Nanobody mutants against the PH domain of Src kinase-associated phosphoprotein 1

Our target was the PH domain of human Src kinase-associated phosphoprotein 1, with this sequence: NVIKQGYLEKKSKDHSFFGSEWQKRWCVVSRGLFYYYANEKSKQPKGTFLIKGYGVRMAPHLRRDSKKESCFELTSQDRRSYEFTATSPAEARDWVDQISFLLK

The binder was a nanobody, numbered here sequentially along its chain, and it started as: QWQLVESGGGLVQAGGSLRLSCTASGFTIDGLLSAWYRQTAGNEREWVAFIFNEENLEYAKSVKGRFTISRDNAKNTVYLQMNSLKPEDTAVYYCATIRLTPVGGNTEHWGQGTPVTVSS

Structure prediction before any mutation:
């Protein structure tokens, strides 16, 4: 059962201080999983994680440009963080609200 | 006809080790998410670990540093190496595989479970 899906920019895991990169991903939340594809026609996801145990929030600190109000993040004390830029501030809020509801 | 079969469970003393195996037949696990869950009587199933690939794997806090999930695609098998076992790890362990789709409708396969008892 798909709760929400759509394109987001996902921040890459980058070992270089200068190589902070945002990559377009087709993202899907379903059955407690967040997973992402290169595009919506990809046969296999590029990655996935369980959302249980994460917090989710708007994250304007992730960018310094006009898209800062469209950013959100999932964070956990014991697991790596995931950082996203949505297509608009309203869309980012909807992702946060939908994921927050699943986490209750 | 497809199935997942867990093996490797049993009785072990606290501080000991076990390696659980989960072998798929009738389908290929490469490209799927593979996970281990565990369940004690009267409780909801608890996630333990998952592996999607070498860069994408995670552990529950209660087992991190003690358990290692791995996959051997040639043998179509997922493993859970359980070290430094505690009585609290006593449970029935279930293997699951999930095919993730971009349009929803994930397909899940579950094994029958393998019991693990850790005595003090």

All structures and effects on binding were computed with a model, not measured.

The first mutant was V103S, in the binder's CDR3. When it was modeled, the complex with the target was stabilized. Valine had only grazed target Val2 and Gln5, and serine sat just as lightly against Ile3 and Gln5. A small polar side chain may have suited such a loosely packed spot, though no new bond explained the gain. This mutant became the parent, meaning the best design so far, on which the next mutant was built and against which it was judged.

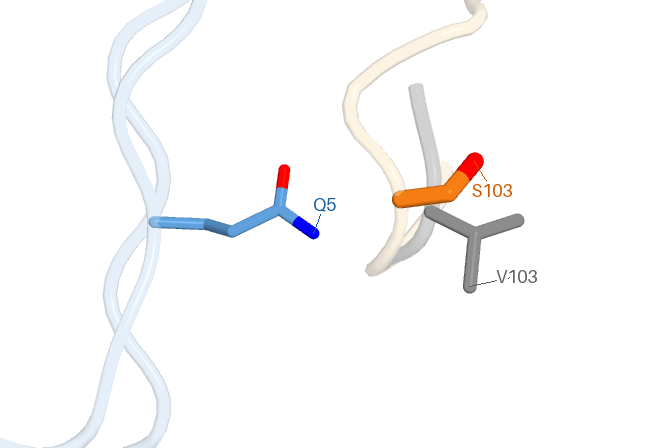
V103S beside target Gln5, with the old side chain in gray, the new one in orange and the target in blue. Each close-up shows one of several predicted models, with close polar atoms joined by dashes; the text follows the consensus of the predictions, so the two can differ.

The F52L change, in CDR2, seemed to help predicted binding. Phenylalanine had rested on target Pro45 and Thr48, and leucine kept those contacts while also settling against Gly47. Since glycine leaves the backbone of a strand exposed, a smaller, more flexible hydrophobic group may have fitted there more closely than a rigid ring. F52L was carried forward.

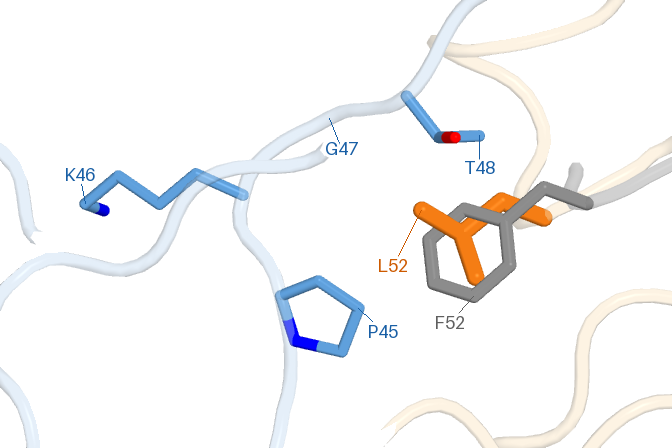
F52L with target Pro45, Lys46, Gly47 and Thr48.

Following G31S, in CDR1, the complex showed essentially unchanged predicted binding. Glycine and serine each just brushed target Gln44, so the added hydroxyl apparently had little to work with. Elsewhere, binder Lys64 gained a hydrogen bond to the backbone of target Asp78, without evident benefit. The parent kept its glycine.

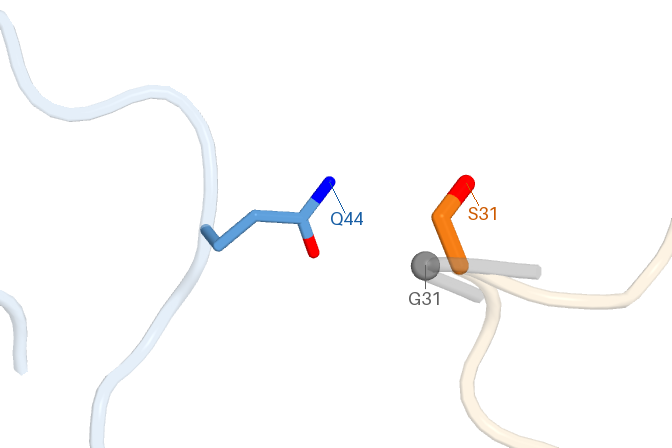
G31S next to target Gln44.

With L33N in the binder's CDR1, computed binding fell far below the parent's. The binder's Leu33 had lain against the target's own Leu33 and Thr48, both on strands. With asparagine, the binder could not be placed reliably, so we had no new contacts to read. A polar amide was presumably a poor partner for that largely nonpolar patch, and the mutation was dropped.

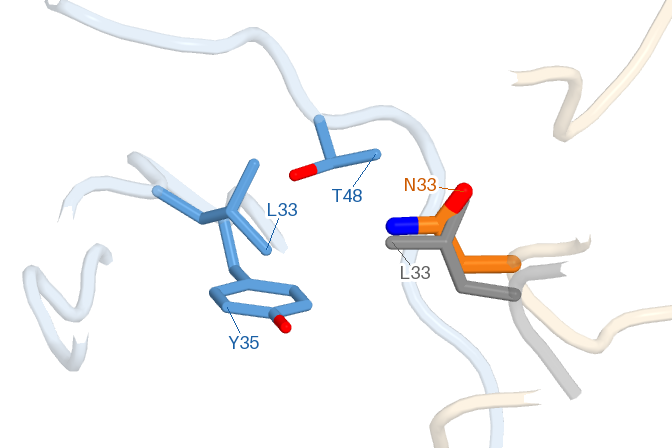
Binder mutation L33N with target Leu33, Tyr35 and Thr48.

When L100P was modeled in CDR3, the complex was severely destabilized. Leucine had nestled against target Tyr35 and Pro45 while its backbone hydrogen-bonded to Tyr37. The proline mutant gave no trustworthy arrangement. Proline lacks leucine's reach, has no amide hydrogen and restricts the backbone, so it could have upset both the packing and the bonding. Leu100 stayed.

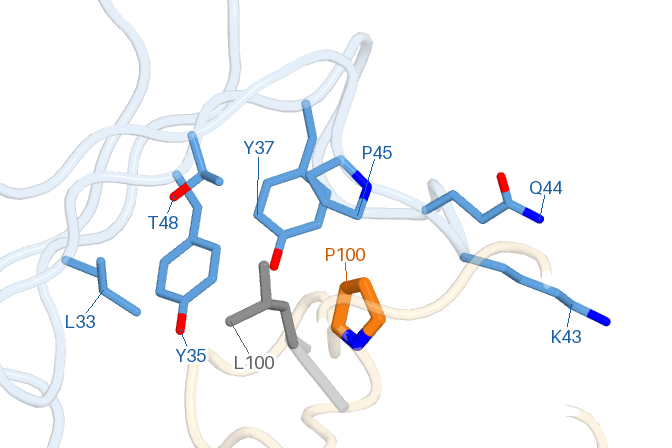
L100P among target residues including Tyr35, Tyr37 and Pro45.

The G104T change, also in CDR3, seemed to hurt predicted binding badly. The glycine backbone had made a hydrogen bond to target Ser30, whereas with threonine the binder's position was uncertain. Glycine allows close approaches and backbone angles that other residues resist, and the loop may have depended on either. The parent was retained.

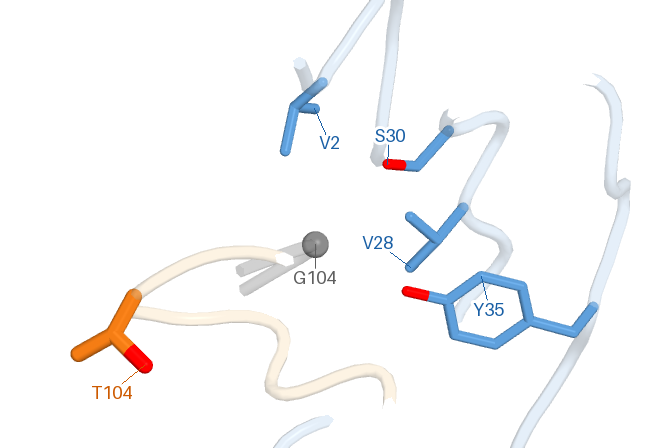
G104T laid onto the parent's pose, with target Val2, Val28, Ser30 and Tyr35.

Following L33Q, the complex showed greatly impaired binding in the prediction. In place of leucine's packing against target Leu33 and Thr48, there was no dependable binding geometry. Glutamine is longer than asparagine and met the same fate, which suggested that polarity was more of a problem than reach. The binder kept its leucine.

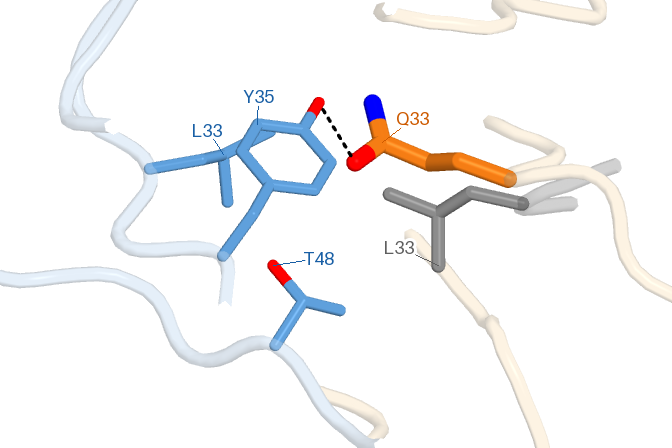
Binder mutation L33Q with target Leu33, Tyr35 and Thr48.

With E108L in CDR3, predicted binding was down relative to the parent. Glutamate had formed a salt bridge with Arg31, in a target loop, and leucine found no lasting partner. The simplest reading was that the charge pair contributed something a hydrocarbon side chain could not replace. Glu108 was kept.

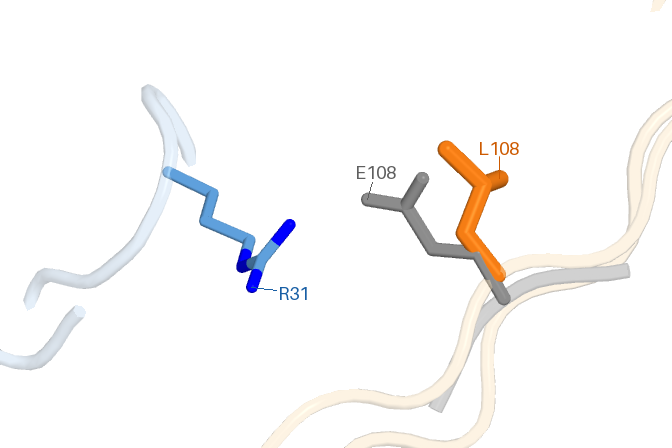
E108L near target Arg31.

When T101R/G105Y was modeled, with both mutations in CDR3, the complex was stabilized. Arg101 made the same backbone hydrogen bonds to target Tyr35 and Tyr37 that threonine had made. Gly105 had only skimmed target Val2, whereas Tyr105 leaned against Ile3. An aromatic ring on an aliphatic side chain was a plausible source of the gain, but neither mutation was tested alone, so we could not assign the credit. Both joined V103S and F52L in the parent.

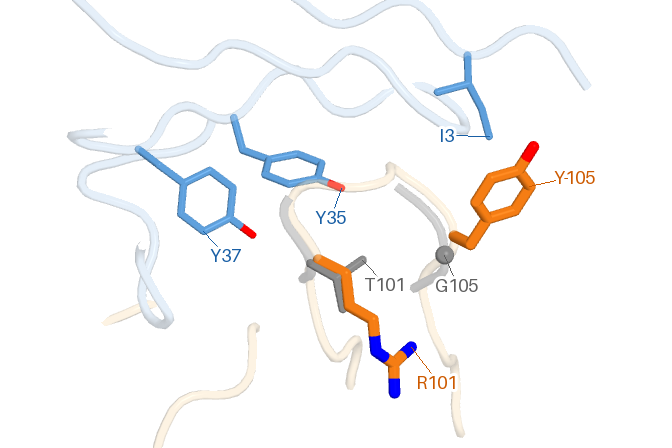
T101R/G105Y with target Ile3, Tyr35 and Tyr37.

The L33I/P102A pair, spanning CDR1 and CDR3, seemed to hurt computed binding. Binder Leu33 had sat snugly on target Leu33, while isoleucine made only glancing contact with that residue and Thr48. Ala102 preserved proline's backbone hydrogen bond to target Trp26 and its packing against Tyr37, and added a backbone bond to Tyr37, but it no longer reached Glu40. Looser packing at either site could have been responsible. Neither mutation was kept.

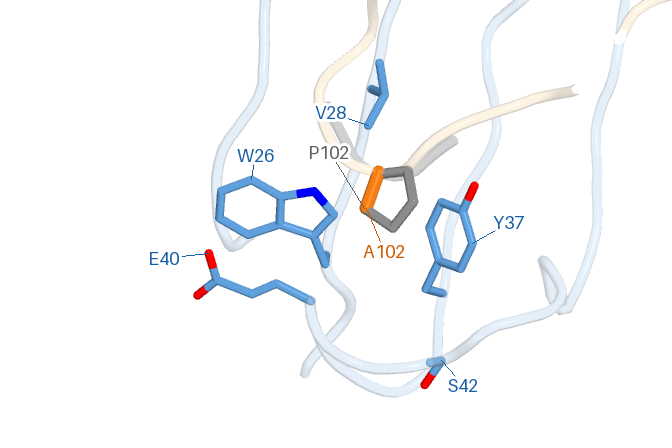
The P102A mutation of the pair, with target Trp26, Val28, Tyr37, Glu40 and Ser42.

Following L100Y, the modeled complex showed sharply impaired binding. Leucine had fitted against target Tyr35 and Pro45, with its backbone bonded to Tyr37, but the tyrosine mutant had no credible placement. The larger, stiffer ring may have been too much for a space shaped around leucine. The parent stood.

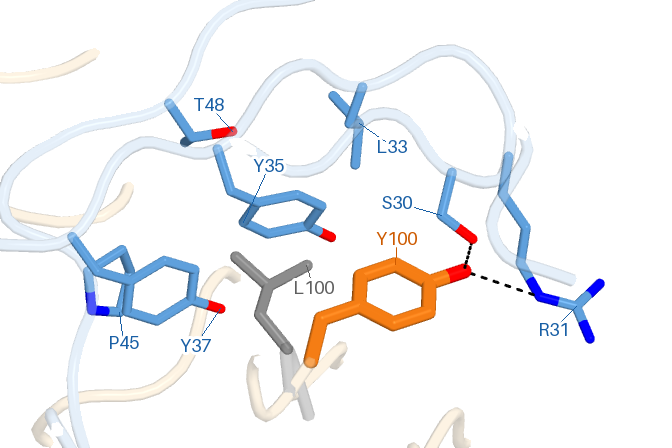
L100Y among target residues including Leu33, Tyr35, Tyr37 and Pro45.

With L100T on the binder, predicted binding was far below the parent's. Threonine held on to target Tyr35 and the backbone bond to Tyr37, and even added a hydrogen bond to Tyr37. However, it lost leucine's contact with Pro45, and binder Tyr105 came away from target Ile3. The added polar bond apparently could not make up for the missing packing, and the mutant was set aside.

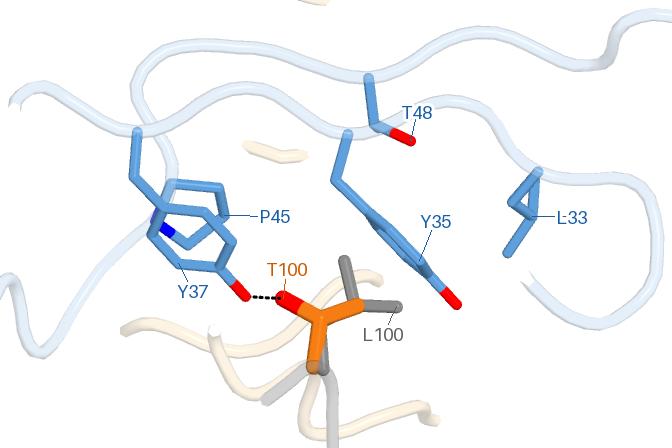
L100T with target Leu33, Tyr35, Tyr37, Pro45 and Thr48.

When F50Y was modeled in CDR2, the stability of the complex was largely unaffected. Tyrosine retained phenylalanine's contacts with target Thr48 and Phe49, reached Leu50, and hydrogen-bonded to the Thr48 backbone. Meanwhile, binder Glu58 traded its salt bridge with target Arg79 for simple packing. Those gains and that loss may have canceled out. The parent kept Phe50.

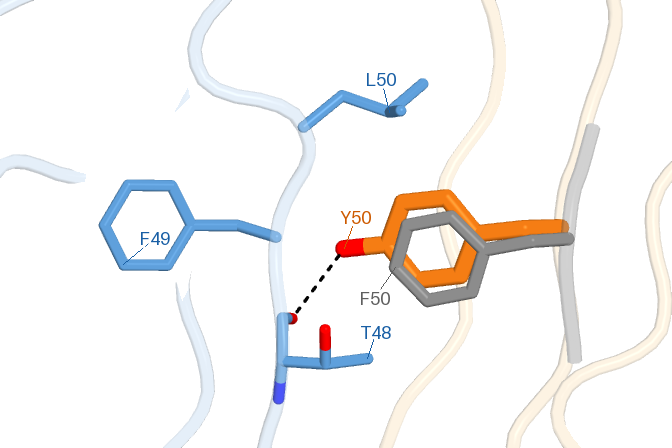
F50Y beside target Thr48, Phe49 and Leu50.

The L32Y/L100I combination seemed to do great harm to predicted binding. At position 32, in CDR1, neither leucine nor tyrosine engaged the target consistently. Ile100 kept the contact with target Tyr35 and the backbone bond to Tyr37 but lost Pro45, and binder Tyr105 again left target Ile3. The resemblance to L100T suggested that branching next to the backbone fitted poorly here, although an effect of L32Y could not be excluded. Both mutations were discarded.

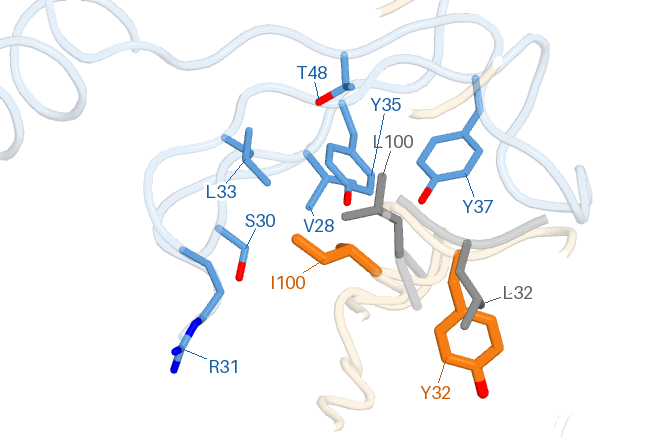
L32Y/L100I with target residues including Leu33, Tyr35, Tyr37 and Thr48.

Following S103T, the complex showed about the same computed binding. Threonine, like serine, made only faint contact with target Ile3 and Gln5. Because threonine is shaped much like the original valine yet performed like serine, polarity may have mattered more than size at this position. Ser103 remained in the parent.

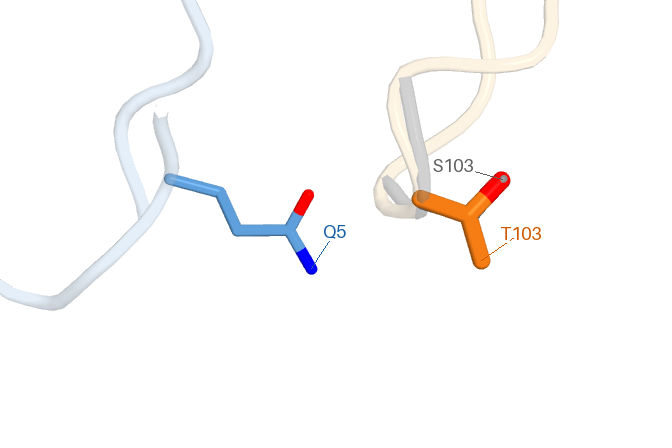
S103T next to target Gln5.

With G104L on the binder, expected binding dropped steeply from the parent's. The glycine backbone had bonded to target Ser30, and the leucine mutant could not be positioned with any certainty. A small polar residue and a larger hydrophobic one had now behaved alike, which pointed to a need for glycine's compactness or flexibility. Gly104 stayed.

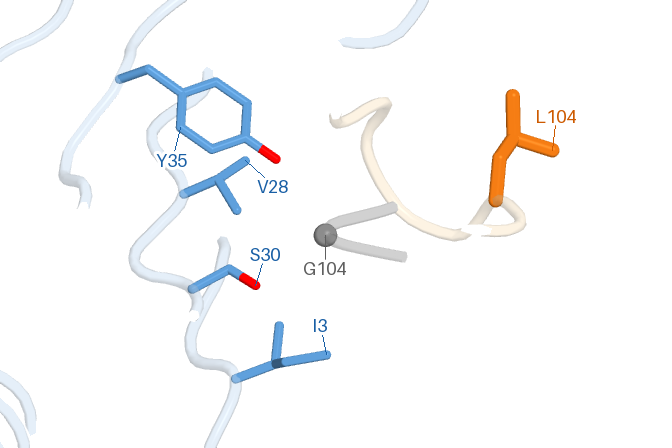
G104L laid onto the parent's pose, with target Ile3, Val28, Ser30 and Tyr35.

When P102F was modeled, the complex was strongly destabilized. Proline had tucked against target Tyr37 and Glu40, with a backbone hydrogen bond to Trp26, and phenylalanine left no reliable structure to inspect. Its bulk may have crowded the site, and the loop may also have missed proline's rigidity. The mutation was not carried forward.

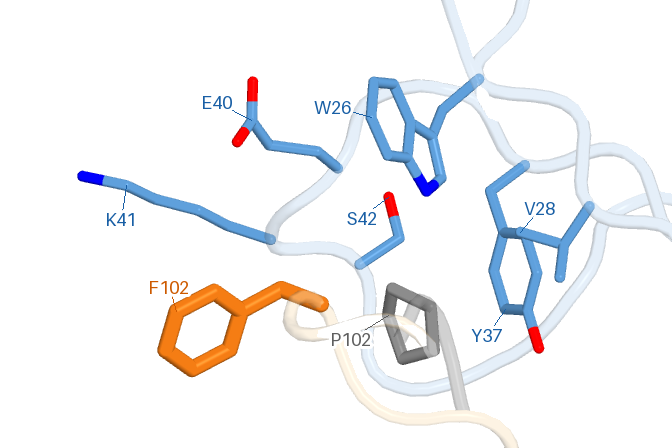
P102F among target residues including Trp26, Tyr37 and Glu40.

The R99K change, in CDR3, seemed to do next to nothing to predicted binding. Neither side chain had a persistent contact with the target, and the positive charge was conserved, so there was probably little to disturb. Binder Phe50 picked up a contact with target Leu50, to no clear advantage. The parent kept Arg99.

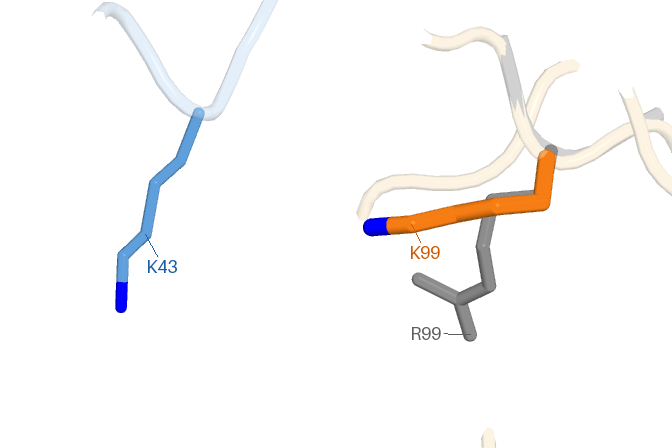
R99K near target Lys43.

So the best design overall was V103S/F52L/T101R/G105Y. It was predicted to bind far better than the starting nanobody, and its interface was modeled with confidence. Its sequence was: QWQLVESGGGLVQAGGSLRLSCTASGFTIDGLLSAWYRQTAGNEREWVAFILNEENLEYAKSVKGRFTISRDNAKNTVYLQMNSLKPEDTAVYYCATIRLRPSGYNTEHWGQGTPVTVSS

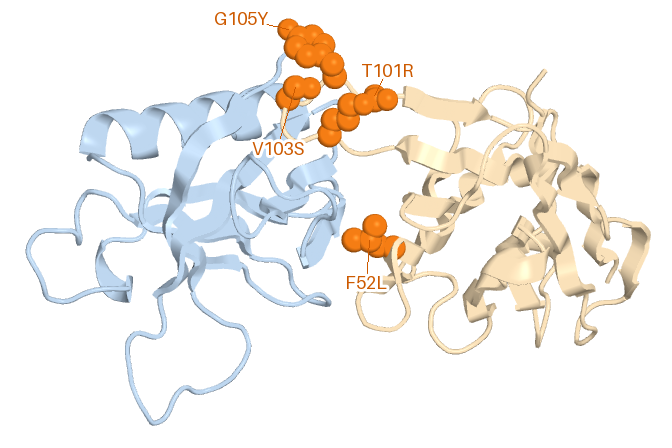
The whole final complex, with the target in pale blue, the binder in pale orange and the side chains that differ from the start as orange spheres.

What, then, did this target want from a binder? The predictions favored a CDR3 whose backbone hydrogen-bonded to the target's strands at Trp26, Ser30, Tyr35 and Tyr37. Within that loop, they favored leucine at 100 to span target Tyr35 and Pro45, a compact proline at 102, and glycine at 104. They also preferred an acidic side chain at 108 facing target Arg31, a small hydroxyl-bearing one at 103, and Arg101 together with Tyr105, whose ring met target Ile3.

Outside CDR3, the predictions favored hydrophobic packing, with binder Leu33 on target Leu33, leucine over phenylalanine at 52 against target Pro45, Gly47 and Thr48, and either phenylalanine or tyrosine at 50 against target Thr48 and Phe49. Binder Trp47, Asn56, Glu58, Lys61 and Asn106 also contacted the target, but their preferences went untested.

The changes to avoid, by these predictions, were polar amides at binder position 33, proline, an aromatic ring or probably any beta-branched residue at 100, a bulky ring at 102, a side chain at 104, and loss of the charge at 108. Conservative swaps at the fringe, at 31 and 99, made little difference, and an extra hydrogen bond brought no predicted gain when packing or a salt bridge was lost along with it.